User: A tryptophan on a loop of the probable endopeptidase p60 from Clavibacter sp. sits at the centre of the site this antibody Fv is modelled against.

Target: MAFAKKQVLARKPYVWGDEGPNTFDCSGLVYAAYRSAGLGWPNWDRLNSSLYFSYTKHVPLSQLEPGDLLFYSYKGTVNTIHHISIYAGNGMMWEANSKDKGLLFSNIYSVKGLMPYGGRV

Starting design: VH: EVQLVQSGAEVKKPGDSLKISCKGSGYTFTDYWIGWVRQKPGKGLEWMGIIRPSDSKTRYSPSSLGQVSISVDKSISTAYLQWSSLKASDTAMYYCARLMLIDDYSDSNFYYDYWGQGTLVTVSS VL: QSVLTQPPSVSAAPGQKVTISCSGSNSILGLFQASWYQQLPETAPKLLIYEDDERASGIPDRFSGSKSGTSATLGITGLQTGDEADYYCGTPDNNPTGYVFGTGTKVTVL

Predicted complex (target, then binder):
Amino acid sequence: MAFAKKQVLARKPYVWGDEGPNTFDCSGLVYAAYRSAGLGWPNWDRLNSSLYFSYTKHVPLSQLEPGDLLFYSYKGTVNTIHHISIYAGNGMMWEANSKDKGLLFSNIYSVKGLMPYGGRV
Amino acid sequence: EVQLVQSGAEVKKPGDSLKISCKGSGYTFTDYWIGWVRQKPGKGLEWMGIIRPSDSKTRYSPSSLGQVSISVDKSISTAYLQWSSLKASDTAMYYCARLMLIDDYSDSNFYYDYWGQGTLVTVSS
Amino acid sequence: QSVLTQPPSVSAAPGQKVTISCSGSNSILGLFQASWYQQLPETAPKLLIYEDDERASGIPDRFSGSKSGTSATLGITGLQTGDEADYYCGTPDNNPTGYVFGTGTKVTVL
């Protein structure tokens, strides 16, 4: 959480395929944030959004806790997942959004296709 | 028109070095990763690795790691595949291909939309 | 390392329909979208289908893609002699930038 906030406040850019320290994509930010905190499973893997969905415990949106992962899909299916973020609490998230928008602190409904389950590491 | 034009066929001996090229045109070269794909005689396509031309960030398949080097010269929009010491088993057709994202937001899905014509490498004694 | 398995060959007469299956190890096609590539004899591969079922520019609608669970399918209707080629499925794999191609299917027009 603190790592993601720091990168957003520093206005770090979005670049596809990156996981820091200077540029991130959506799953790269999740990777770096968890690695910086010493969280996640042993040797915390650099995965993409669909793989993080596959390997996390799924929790209903009503049971989200800060640090849980949020997933977004075009068709409600795993293979159409296009985005991942870190839940910040109070309906808000930390995200690496896109090349044009960069890293943001935003409402969880501001990205299309929020899936009905988040992921708990 | 997007084009990837590769260097000509090569006939080499085991132990020779070799560097083959792939020149991109008709688009902004540094905006797209370039992948390399091997096809051994009578066999299927095998993904070897990719490079991001803007900063030379690379990824290799397990079978290619430590066996071949991928590089770019972005000033001339050209990617390279290079061996320090060829083996007979390196005999294959080598393709470069441009990586395309499904959109500006997705981190998960991509495909190869344009391909070079191929470079045949023959390694025999 | 992920594997995409295809039948080695299929054949049919002109005007007929063929289908080519692509099955992924480790449920990879349930996690990622499939693409299909055509390789005509002595030529480079060409993109046919991306995002499971979207045709690339200039590809006629007799080529179609579909996905069911962890299996992808390429369909070719109105088979023509010019369709005789090798066909490969492909998908991202366990690396955010890694990729895997299917084992390939030779289509023969009788």

How is that tryptophan held?

Model: Target W16 is surrounded by heavy-chain (HC) W33, L99, L101 and F110 and light-chain (LC) T97. Nearby, HC R52, K57 and R59 form salt bridges with the target's acidic D18 and E19. Numbering is sequential along each chain, and residues without a chain label are the target's. Every structure and change in binding here is predicted, not measured.

User: Judge HC Y105S with LC L31F: does binding drop?

Model: Yes, predicted binding drops. In CDR-H3, HC Y105 rests against S98, while LC L31, in CDR-L1, contacts S50 and S54. The variant has no reliable pose to show which edit is responsible. The starting design remains the template, the best so far.

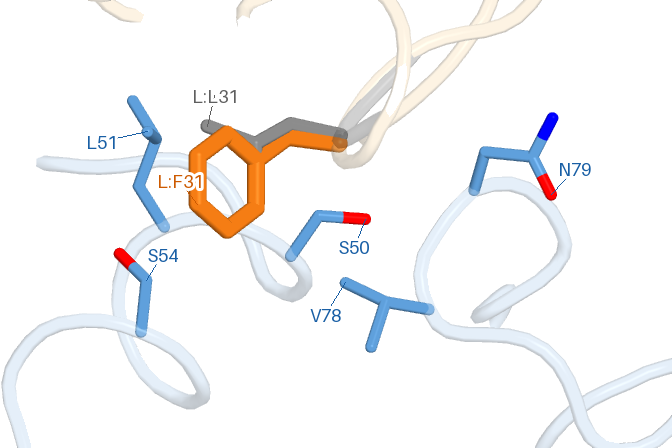
LC L31F near S50, L51 and S54, with the old side chain gray, the new one orange and target residues blue. Each close-up shows one of several predicted models, with close polar atoms joined by dashes; the description keeps to bonds found in a majority of the models.

User: Does HC L99G improve binding?

Model: No, it makes predicted binding worse. The design cannot be placed confidently, but glycine removes a CDR-H3 side chain lying against W16, probably leaving a hydrophobic gap.

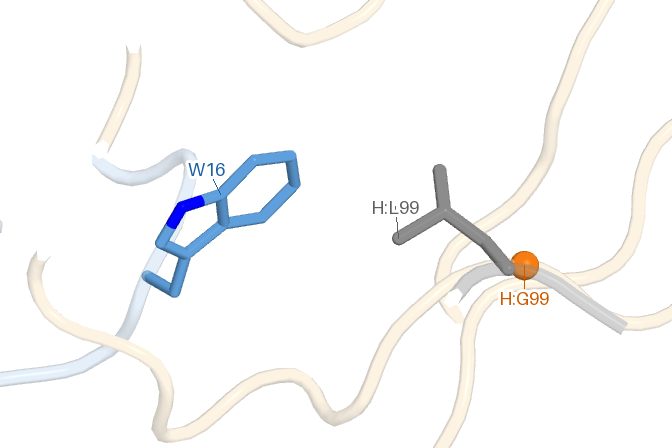
HC L99G beside W16.

User: HC Y105N with LC P96F: keep or toss?

Model: Keep; modelled binding improves, and this becomes the template. HC N105 trades packing against S98 for a backbone hydrogen bond to Y14. In CDR-L3, LC F96 retains proline's contact with R46 and also reaches G17. HC D107 gains contact with N48 and escapes the like-charged D25. Either edit could be responsible.

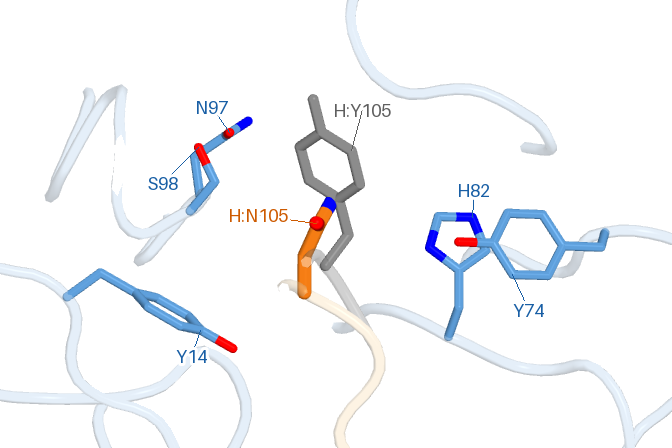
HC Y105N near Y14, H82 and S98.

User: True or false: LC L31M with LC F96E would outperform the template.

Model: False, it is predicted to underperform badly. No dependable pose emerges. Swapping the ring against G17 and R46 for a carboxylate may cost packing, but the methionine could also contribute.

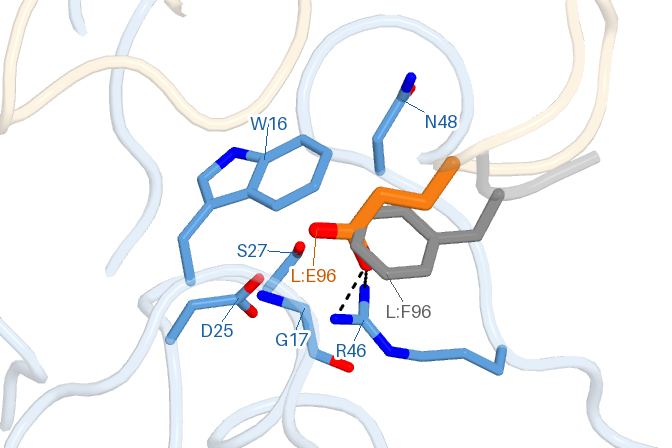
LC F96E near W16, G17 and R46.

User: What does LC G30N do to the strength of the complex?

Model: Nothing notable is predicted, so the template stays. Glycine only grazes V78 and N79. Asparagine adds a hydrogen bond from its backbone to that of N79, with no evident benefit.

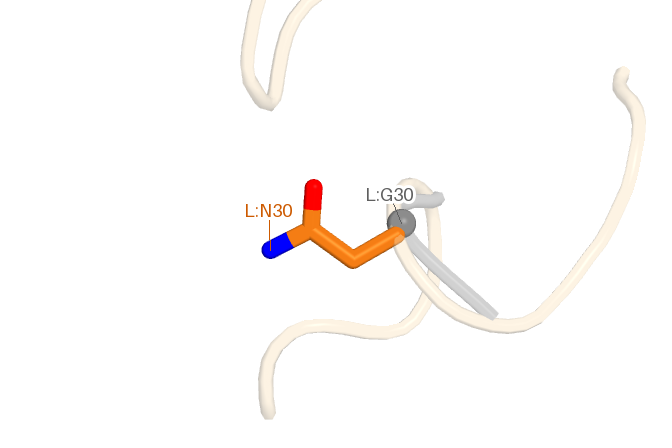
LC G30N, with no target residue close enough to draw.

User: Choose one label for HC D104P, HC S108N and LC N95K together: beneficial, detrimental or neutral.

Model: Beneficial in the prediction, and all three enter the template. HC S108 hydrogen-bonds to S50; asparagine bonds to N48, S50 and the I81 backbone, suggesting that its longer amide bridges this polar patch. HC N105 and HC S106 gain bonds to the backbones of K99 and H82, respectively. The other edited positions hardly meet the target before or after, though no edit's share is isolated.

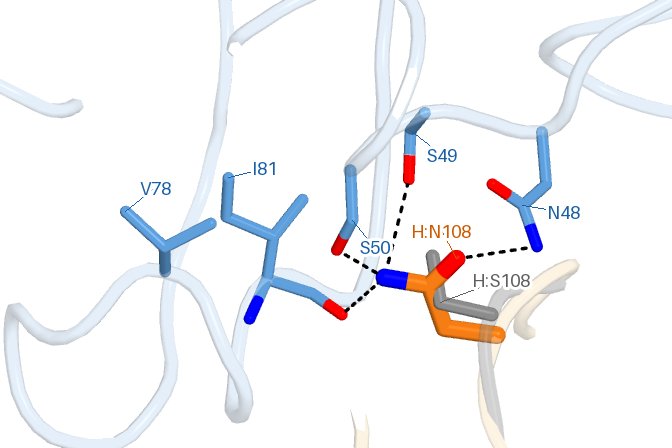
HC S108N among N48, S50 and I81.

User: Judge HC F110Y: does binding drop?

Model: No, predicted binding climbs, making this design the template. The ring still lies against W16, and the added hydroxyl hydrogen-bonds to N48. HC N108 also gains bonds to the S49 and S50 backbones. Tyrosine seems suited to this boundary between aromatic and polar surfaces.

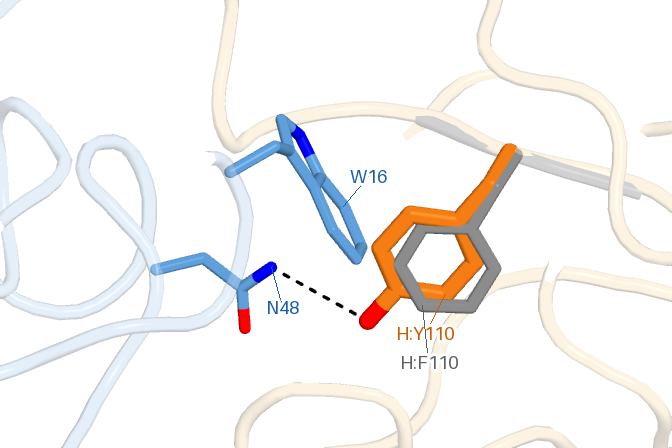
HC F110Y beside W16 and N48.

User: Does LC L31F alone improve binding?

Model: No, computed binding worsens. Phenylalanine keeps leucine's contacts and adds L51, but LC F32 loses S50 and HC Y110 loses its bond to N48. The extra bulk seems to disturb its neighbours.

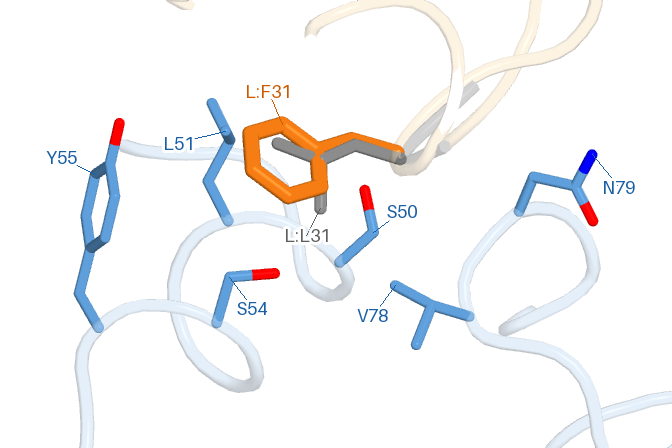
LC L31F near S50, L51 and S54.

User: LC G30D with LC F96V: keep or toss?

Model: Toss; expected binding worsens. In this template, LC F96 covers W16, G17, R46 and L47. Valine gives up G17 and L47, despite adding backbone hydrogen bonds with R46 and N48. Aspartate makes the N79 backbone bond that asparagine does. Lost ring coverage is a plausible cause, as is the added charge.

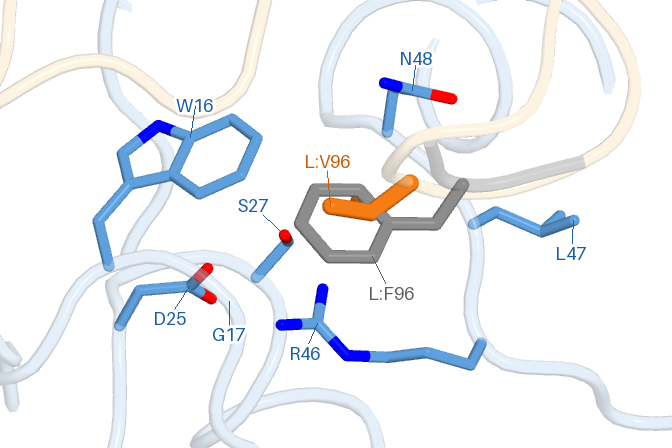
LC F96V near W16, G17, R46 and L47.

User: True or false: HC N108S, HC Y110F and LC F96G together would outperform the template.

Model: False, the design is predicted to fall far behind, with no trustworthy pose. It removes the amide bonding to S49, S50 and I81, the hydroxyl bonding to N48, and a ring against W16 and R46. Their costs cannot be separated.

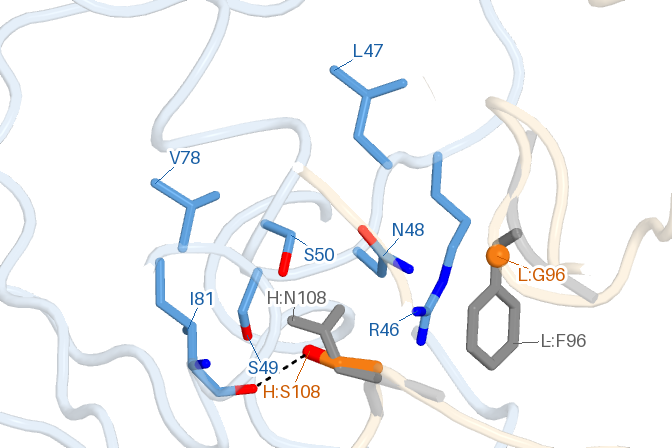
HC N108S and LC F96G near R46, N48, S50 and I81.

User: What does HC N108P do to the strength of the complex?

Model: It greatly weakens the modelled complex. Proline cannot donate hydrogen bonds, and those to S49, S50 and I81 vanish. HC D107 again sits near D25, and HC R59 loses its salt bridge to E19, so the rigid ring may also distort the wider fit.

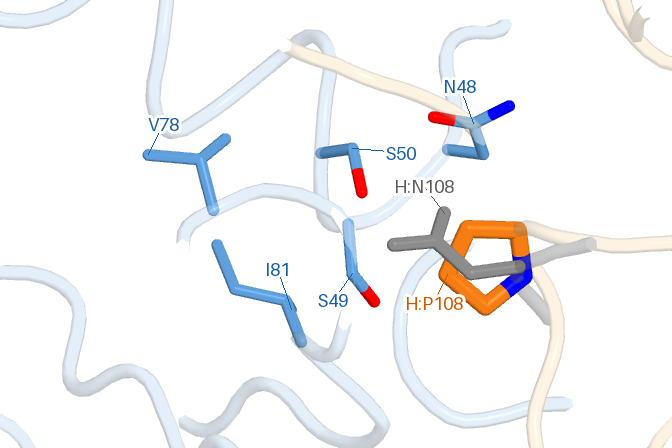
HC N108P near S49, S50 and I81.

User: Label HC Y110R with LC G30L: beneficial, detrimental or neutral?

Model: Strongly detrimental, by prediction. Arginine still meets W16 but loses tyrosine's bond to N48. HC D107 also loses its N48 bond, although HC N108 gains one. LC L30 adds the N79 backbone bond. Losing tyrosine probably matters, but leucine may share the blame.

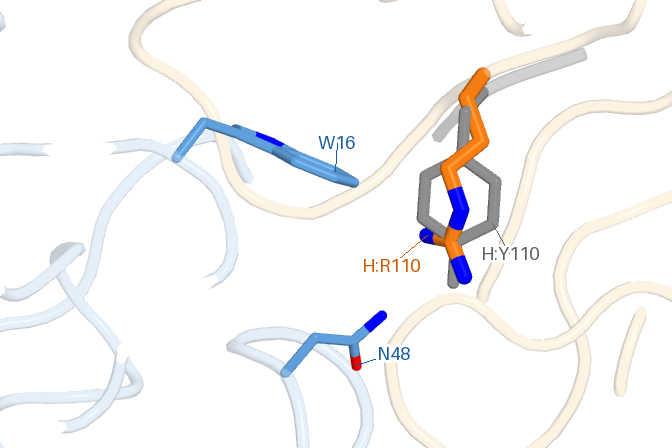
HC Y110R beside W16 and N48.

User: Judge HC S106N with LC T97I: does binding drop?

Model: Yes, predicted binding drops. Asparagine stays against H82 but lacks serine's bond to its backbone. Isoleucine touches W16 as threonine does, while HC L99 loses that contact. A small hydroxyl may fit best beside H82, though neither edit is tested alone.

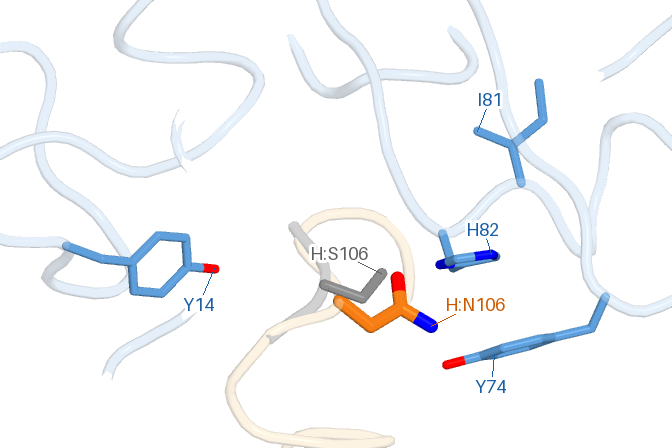
HC S106N near Y14, I81 and H82.

User: Does HC K57I with LC F96L improve binding?

Model: No, computed binding is far worse. In CDR-H2, isoleucine forfeits lysine's salt bridges to D18 and E19 and its bond to G17. LC L96 gains a backbone bond with R46 but loses L47, and HC Y110 releases N48. Lost charge pairing is a likely contributor.

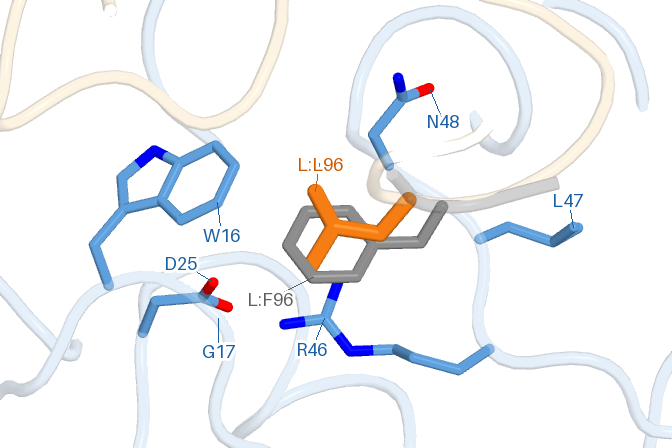
LC F96L near W16, R46 and L47.

User: HC L101S with LC L31F: keep or toss?

Model: Toss; modelled binding worsens sharply. Serine scarcely reaches W16, where leucine packs. LC F31 again adds L51, while HC Y110 loses its N48 bond and HC N108 its bonds to the S49 and S50 backbones. The drop exceeds that for LC L31F alone, suggesting that HC L101 matters.

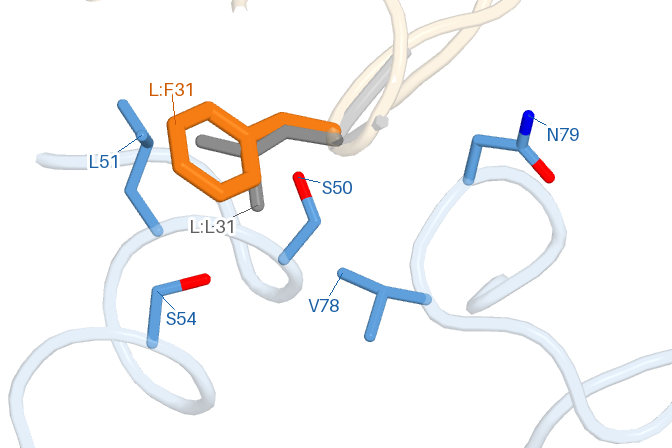
LC L31F beside S50, L51 and S54.

User: True or false: LC F32V would outperform the template.

Model: False, it is expected to do far worse. Phenylalanine spans N48, S50 and L51, whereas valine only brushes the surface. HC D107 and HC N108 also lose hydrogen bonds there, so the ring may brace CDR-H3.

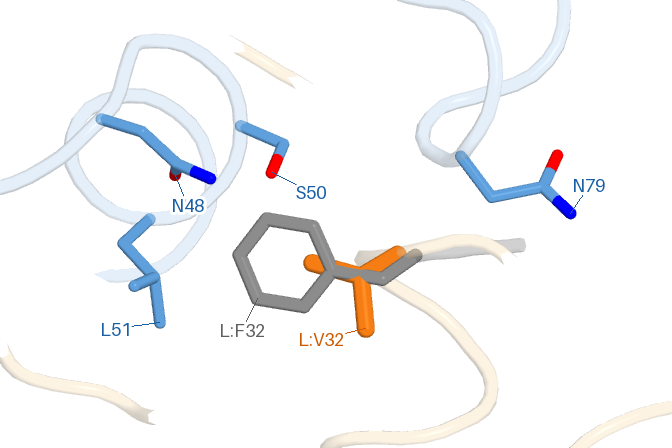
LC F32V near N48, S50 and L51.

User: Which design is best overall?

Model: The one carrying HC D104P, Y105N, S108N and F110Y with LC N95K and P96F. Its predicted binding is far better than the starting design's, with moderate confidence in the interface.

Final design: VH: EVQLVQSGAEVKKPGDSLKISCKGSGYTFTDYWIGWVRQKPGKGLEWMGIIRPSDSKTRYSPSSLGQVSISVDKSISTAYLQWSSLKASDTAMYYCARLMLIDPNSDNNYYYDYWGQGTLVTVSS VL: QSVLTQPPSVSAAPGQKVTISCSGSNSILGLFQASWYQQLPETAPKLLIYEDDERASGIPDRFSGSKSGTSATLGITGLQTGDEADYYCGTPDNKFTGYVFGTGTKVTVL

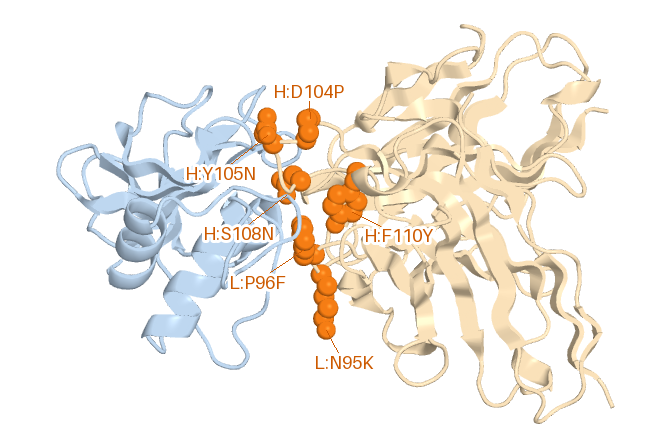
The final complex, with the target pale blue, the binder pale orange and the changed side chains as orange spheres.

User: What does this target want from a binder?

Model: The predictions favor a hydrophobic enclosure for W16, including leucines at HC 99 and 101 and tyrosine at HC 110, whose hydroxyl also reaches N48. Along N48 to L51, they favor a hydrogen-bonding amide at HC 108 and an aromatic ring at LC 32. Combined edits suggest, less firmly, phenylalanine at LC 96, serine at HC 106 and a positive charge at HC 57 facing D18 and E19.

They disfavor shrinking the packing side chains, proline at HC 108 and phenylalanine at LC 31. An added contact appears to be a poor trade when it disrupts the hydrogen bonds around N48 and S50.